# Side-chain swaps in a nanobody directed at a formyl transferase domain

The target was a bacterial formyl transferase N-terminal domain-containing protein.

Target sequence, possibly a single domain of the protein: MILARYMQILSNKMCKDFYGKIINIHHSFLPSFKGAKPYHQAYEKGVKILGATAHYVSSELDEGPIIDQSVERVNHSKTPRDLELIGRDLESITLARAVKYHIERRIFINNSKTVIFN

Starting nanobody (VHH), numbered sequentially along the chain: QVQLVESGGGVVQTGDSLMLSCTVSGHTSSIFAVGWFRQTPRKQREFVAAIFWDEPILIYGNSVKGRFTVSRDNAKNMVYLRMNSLKPEDTAVYFCAVLLKLGPRLLLASGYDYWGQGTQVTVSS

Here is the predicted structure of the unmutated complex.
Amino acid sequence: MILARYMQILSNKMCKDFYGKIINIHHSFLPSFKGAKPYHQAYEKGVKILGATAHYVSSELDEGPIIDQSVERVNHSKTPRDLELIGRDLESITLARAVKYHIERRIFINNSKTVIFN
Amino acid sequence: QVQLVESGGGVVQTGDSLMLSCTVSGHTSSIFAVGWFRQTPRKQREFVAAIFWDEPILIYGNSVKGRFTVSRDNAKNMVYLRMNSLKPEDTAVYFCAVLLKLGPRLLLASGYDYWGQGTQVTVSS
Repeated sequence: MILARYMQILSNKMCKDFYGKIINIHHSFLPSFKGAKPYHQAYEKGVKILGATAHYVSSELDEGPIIDQSVERVNHSKTPRDLELIGRDLESITLARAVKYHIERRIFINNSKTVIFN
Repeated sequence: QVQLVESGGGVVQTGDSLMLSCTVSGHTSSIFAVGWFRQTPRKQREFVAAIFWDEPILIYGNSVKGRFTVSRDNAKNMVYLRMNSLKPEDTAVYFCAVLLKLGPRLLLASGYDYWGQGTQVTVSS
């Protein structure tokens, strides 16, 4: 009786952990930029690296663990529009990999950090 | 091989809610995910949200986080987009689209294989 109830509680928790996950993607710059047009600000600052970060977002957590990140070097020959296009592609690729890891059950969460198994 | 029909568009006021529906028919066993995109005149289609067909994974675009939710009813082959706290900036033609295979263009219209005709949403001030 007690063991069966405990097993049911664990099963519900596991189902909740695997269902309804929201995966978020955003640009990652160093330095970070506030406001509109972050890629224009990146151009004006002359950044050498564009980044993208994919992470979980859950109703049980205010902050989600990072799943994957990507970076790409850029240089002075890139216009703000070039940076935006590169950044959009980088975000899409990073998100697709994060989704693949999730679907393949390769992501394990410990204390708001992820471990990705190959 | 897959047909998509959007419905539920219309004219609403700022702050209102609206729910769009996407009816999916045809060879539905091949579907990996359904995405919502929107397009204003002279702009490329912008990713709004996506839901996976057999996985409980939800993806939201940055401009709609916290305001929009995507859901599905696989028994009815329906996908929904509930839009809350609507703004004039949300005015667009909304499309649902099918992704047959996970690839690097998950957030891009060019990565999607079949498209609906679109439904107009107009948010007046």

All structures and binding outcomes described here are predictions, with no affinity measurements behind them.

1. The first swap, E55F in CDR2, was predicted to be strongly deleterious. In the starting design, E55 lay against target I103 and formed a salt bridge with target R105. The variant could not be placed reliably on the target. Phenylalanine cannot pair with arginine's charge as glutamate does, which may explain the loss.

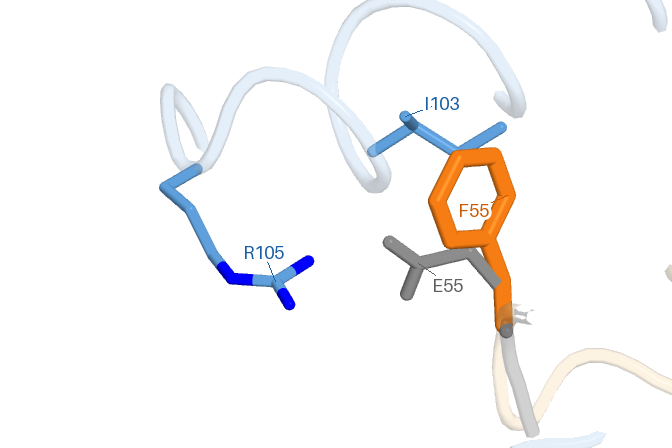
E55F overlaid on the earlier design's pose, with the old side chain in gray, the new one in orange and target I103 and R105 in blue. Throughout, dashed lines are the polar contacts of just the one model drawn; a bond that most other predictions lack is treated as absent in the text.

2. With F52Y, also in CDR2, predicted binding was greatly reduced. F52 had rested on target V99 and I103, whereas the variant had no dependable binding pose. Tyrosine adds only a hydroxyl, so this nonpolar patch probably lacked either room or a hydrogen-bond partner for it.

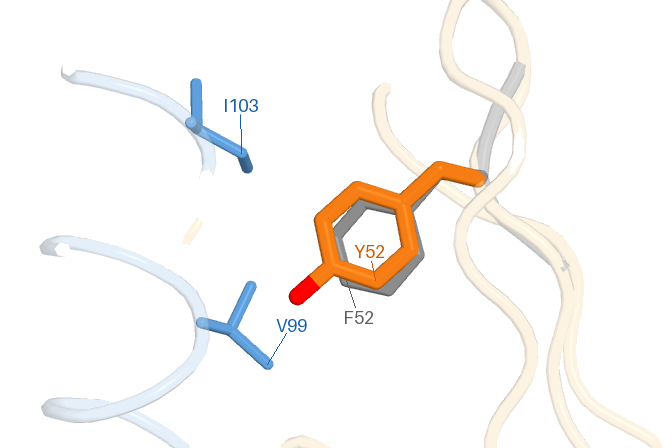
F52Y overlaid on the earlier pose, beside target V99 and I103.

3. G103N in CDR3 gave a better predicted binder, which became the current lead. Both glycine and asparagine only grazed target A96. Elsewhere, binder P56 and L58 lost their backbone hydrogen bonds to target K21, and binder I59 lost contact with target I23. These contacts do not explain the gain.

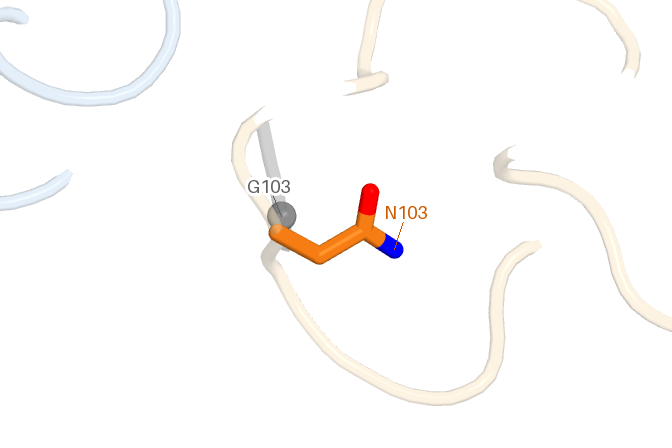
G103N, with no target residue near enough to be drawn.

4. The CDR3 swap L102P sharply reduced predicted binding. L102 had sat against A96, V99 and K100 on a target helix, and no credible complex emerged with proline. Proline has less reach and constrains the backbone, so it may have both removed packing and distorted the loop.

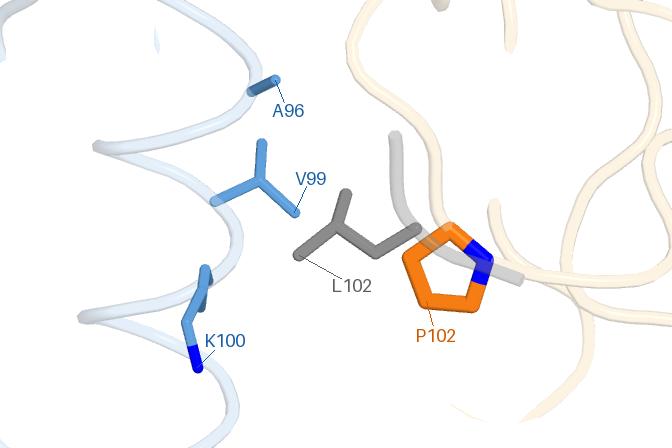
L102P with target A96, V99 and K100.

5. L58F in CDR2 was predicted to be neutral and was not kept. In the current lead, L58 only brushed target K21, I22 and I23. Phenylalanine contacted target G20 and I22 and made a backbone hydrogen bond with I23, while binder P56 gained contact with target Y19. The added contacts brought no evident advantage.

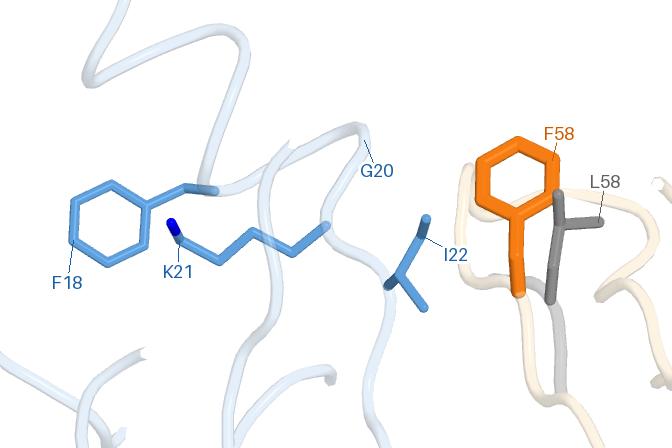
L58F with target F18, G20, K21 and I22.

6. The I57E variant, altered in CDR2, was predicted to bind far more weakly. I57 had leaned on target H102 and I103, and with glutamate the binding mode became uncertain. A likely cause was the cost of burying a charge against a largely nonpolar surface.

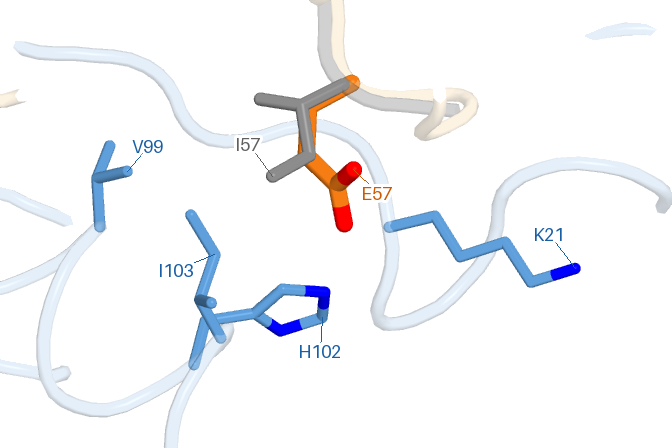
I57E overlaid on the earlier pose, near target K21, V99, H102 and I103.

7. L102Q in CDR3 produced a much poorer predicted binder. No reliable pose remained once the leucine lying on target A96, V99 and K100 was replaced. Glutamine is of similar size but ends in a polar amide, which suggests that this position depended on hydrophobic packing.

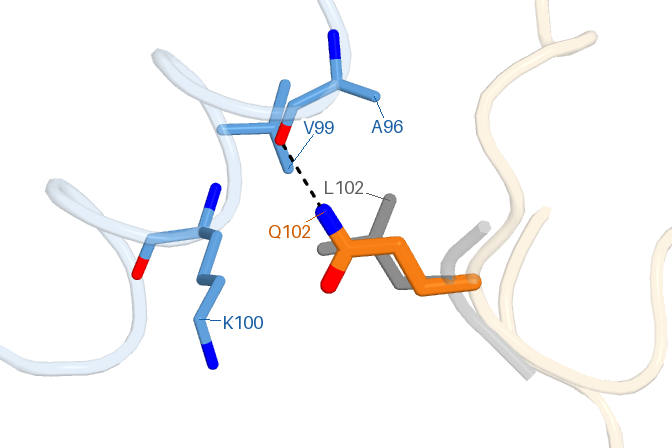
L102Q with target A96, V99 and K100.

8. Predicted binding was reduced by L107Y in CDR3. Tyrosine retained leucine's contacts with target E91, S92 and L95, along with the backbone hydrogen bond to S92. It also reached target I25, and binder L106 gained contact with target V99. The contacts alone do not account for the decline, although the larger ring may have fitted less comfortably.

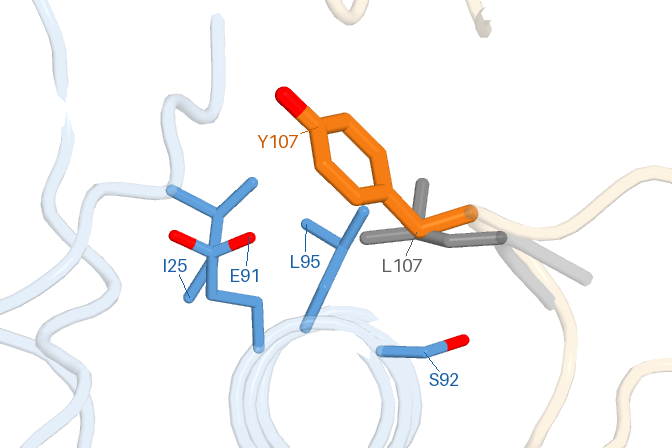
L107Y with target I25, E91, S92 and L95.

9. I57L in CDR2 was predicted to be beneficial and joined G103N in the current lead. Isoleucine had contacted target H102 and I103, whereas leucine kept H102 and exchanged I103 for I23 and V99. Binder L58 also recovered its backbone hydrogen bond to target K21. Moving the side-chain branch outward by one carbon apparently gave a better fit between the target's strand and helix.

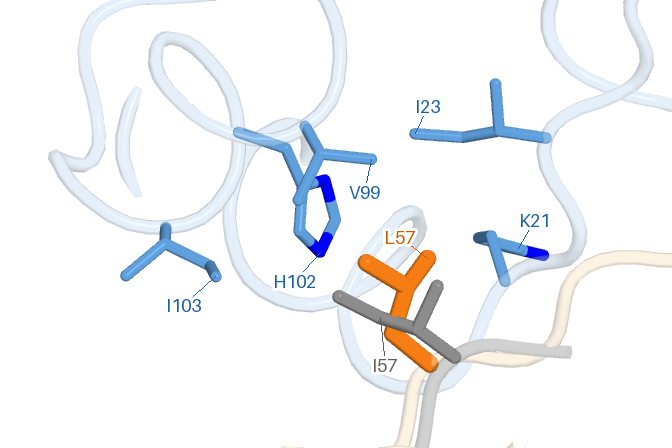
I57L with target K21, I23, V99, H102 and I103.

10. With L102F in CDR3, the nanobody was predicted to bind more weakly. The ring met the same target residues as leucine, A96, V99 and K100. However, binder F52 and E55 lost contact with target I103, and binder P104 lost a backbone hydrogen bond to target I93. Hydrophobic character seemed to preserve the local packing, while the extra bulk may have shifted its surroundings.

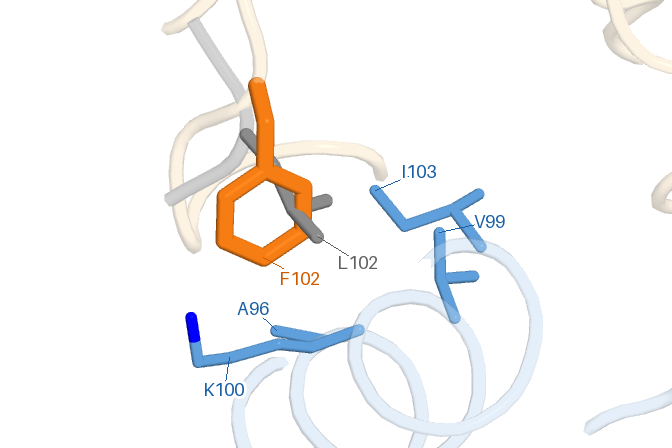
L102F with target A96, V99, K100 and I103.

11. L107F in CDR3 reduced predicted binding by a large margin. Phenylalanine kept leucine's interactions with target S92 and L95 and reached I25, but lost E91. Both aromatic swaps here had now fared worse than leucine, suggesting a preference for its smaller, branched shape. The modest change in contacts leaves the size of this drop unexplained.

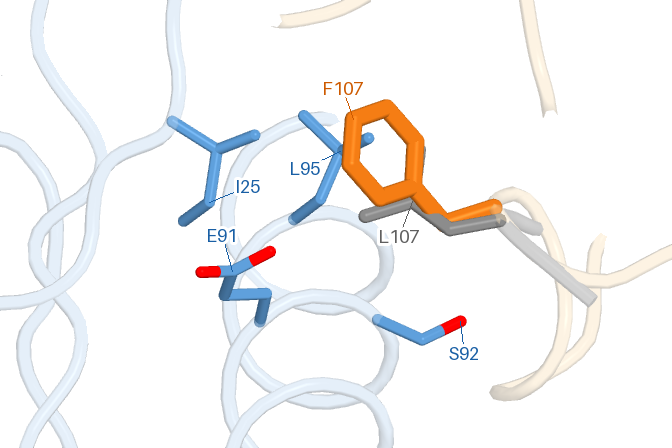
L107F with target I25, E91, S92 and L95.

12. L108F in CDR3 improved predicted binding and was carried forward with G103N and I57L. Leucine had contacted only target S92, whereas phenylalanine extended across R88, D89 and S92. Binder R105 gained a salt bridge with target D89, although binder P104 lost its backbone hydrogen bond to target I93. Broader coverage of the helix and the new charge pair may both have contributed.

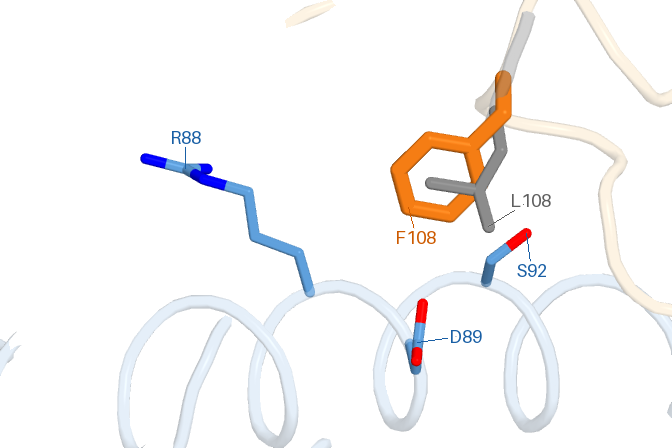
L108F with target R88, D89 and S92.

13. N103D in CDR3 was predicted to be highly deleterious. N103 made only a glancing contact with target A96, yet the aspartate variant had no trustworthy pose. Direct contacts offer little explanation, but a negative charge may have been poorly accommodated in this part of the loop.

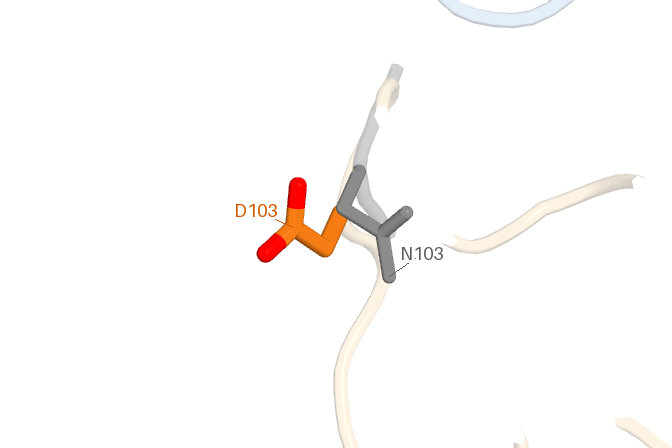
N103D, with no target residue within drawing distance.

14. The CDR2 swap I59Y yielded a far poorer predicted binder. I59 had rested against target L95, and the variant could not be positioned with confidence. Tyrosine was plausibly too large or too polar for this aliphatic contact.

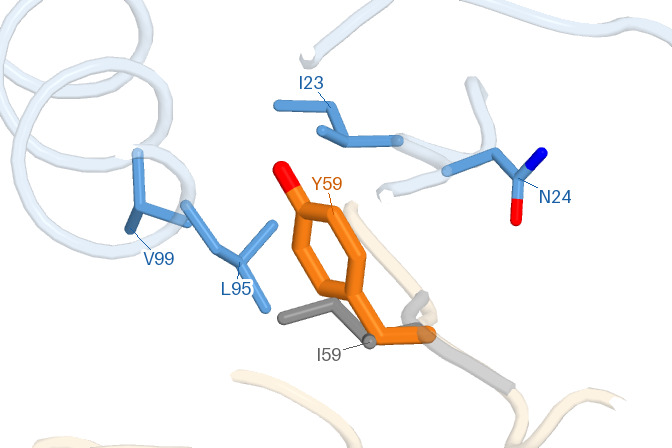
I59Y overlaid on the earlier pose, near target I23, N24, L95 and V99.

15. For L57D in CDR2, predicted binding was greatly reduced. Leucine had nestled among target I23, V99 and H102, and aspartate gave no convincing complex. Together with I57E in round 6, this pointed to a hydrophobic site that tolerated acidic side chains badly.

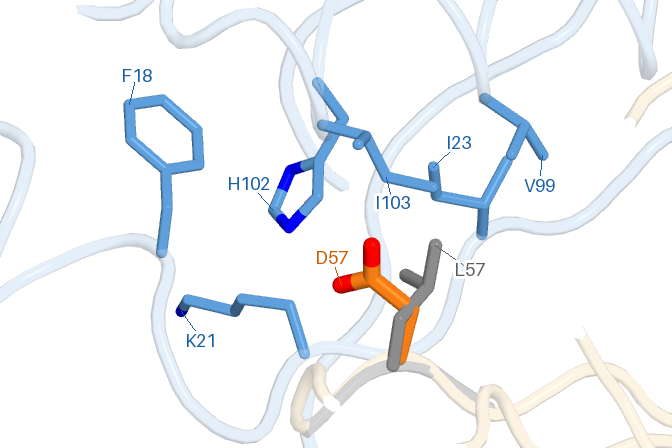
L57D overlaid on the earlier pose, near target F18, K21, I23, V99, H102 and I103.

16. R105Y in the binder's CDR3 was predicted to be deleterious. Arginine's salt bridge with target D89 gave way to a marginal contact between tyrosine and target S92. Binder P56 also lost its contact with target Y19 and its backbone hydrogen bond to K21. Removal of the charge pair is the simplest interpretation.

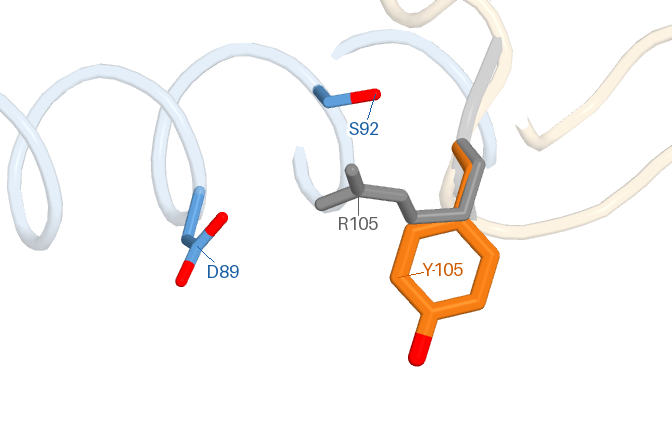
Binder R105Y with target D89 and S92.

17. L58R in CDR2 left predicted binding essentially unchanged, and the current lead was retained. Arginine kept the backbone hydrogen bonds to target K21 and I23 but lost leucine's packing against I22. Binder K65 gained contact with target N24, while binder F52 parted from target I103 and binder P56 lost its bond to target K21. As both phenylalanine and arginine were tolerated, position 58 probably contributed mainly through its backbone.

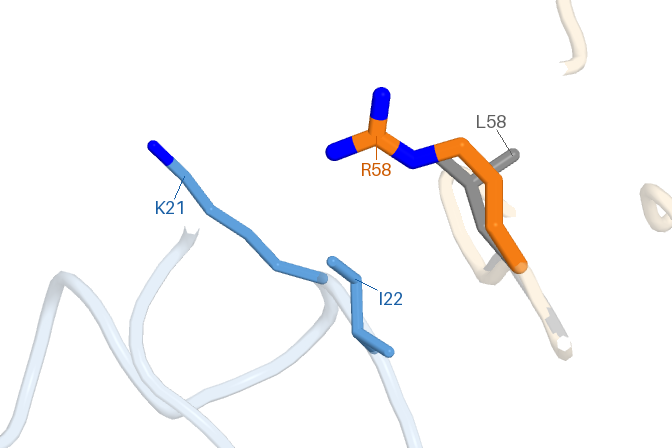
L58R with target K21 and I22.

The best design overall came from round 12 and carried I57L, G103N and L108F. It was predicted to bind far more tightly than the starting nanobody, and its interface was modelled with confidence.

Final sequence: QVQLVESGGGVVQTGDSLMLSCTVSGHTSSIFAVGWFRQTPRKQREFVAAIFWDEPLLIYGNSVKGRFTVSRDNAKNMVYLRMNSLKPEDTAVYFCAVLLKLNPRLLFASGYDYWGQGTQVTVSS

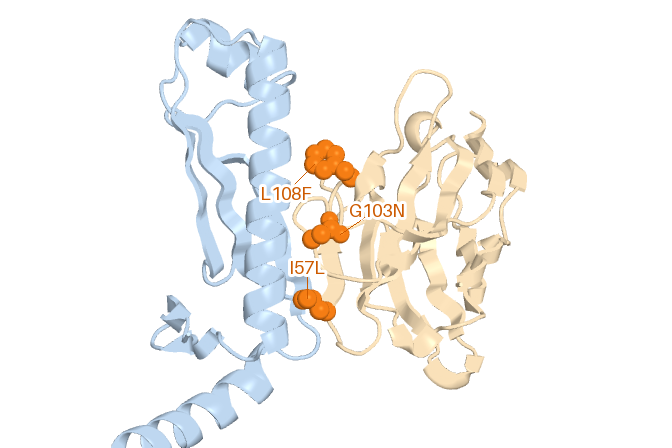
The whole final complex, with the target in pale blue, the binder in pale orange and the side chains that differ from the start as orange spheres.

For this target, the predictions favor a CDR2 that pairs its backbone with target G20, K21 and I23 and sets closely fitted nonpolar side chains against the neighboring helix. In the binder, that means phenylalanine at 52 against target V99 and I103, leucine at 57 between strand and helix, and isoleucine at 59 against target L95. Position 58 appears to allow varied side chains.

In CDR3, they favor leucine at 102 and 107, phenylalanine at 108, and a loop whose backbone hydrogen-bonds to target S92. Asparagine is preferred to glycine or aspartate at binder position 103, for reasons the contacts do not reveal. Two salt bridges appear worth preserving, binder E55 with target R105 and binder R105 with target D89.

The predictions argue against acidic residues at binder positions 57 and 103, glutamine or proline at 102, tyrosine at 52, and aromatic replacements at 55, 59, 102, 105 or 107. Of the aromatic swaps tried, only the one at 108 improved predicted binding, so a good match in shape and charge appears to matter more here than added bulk.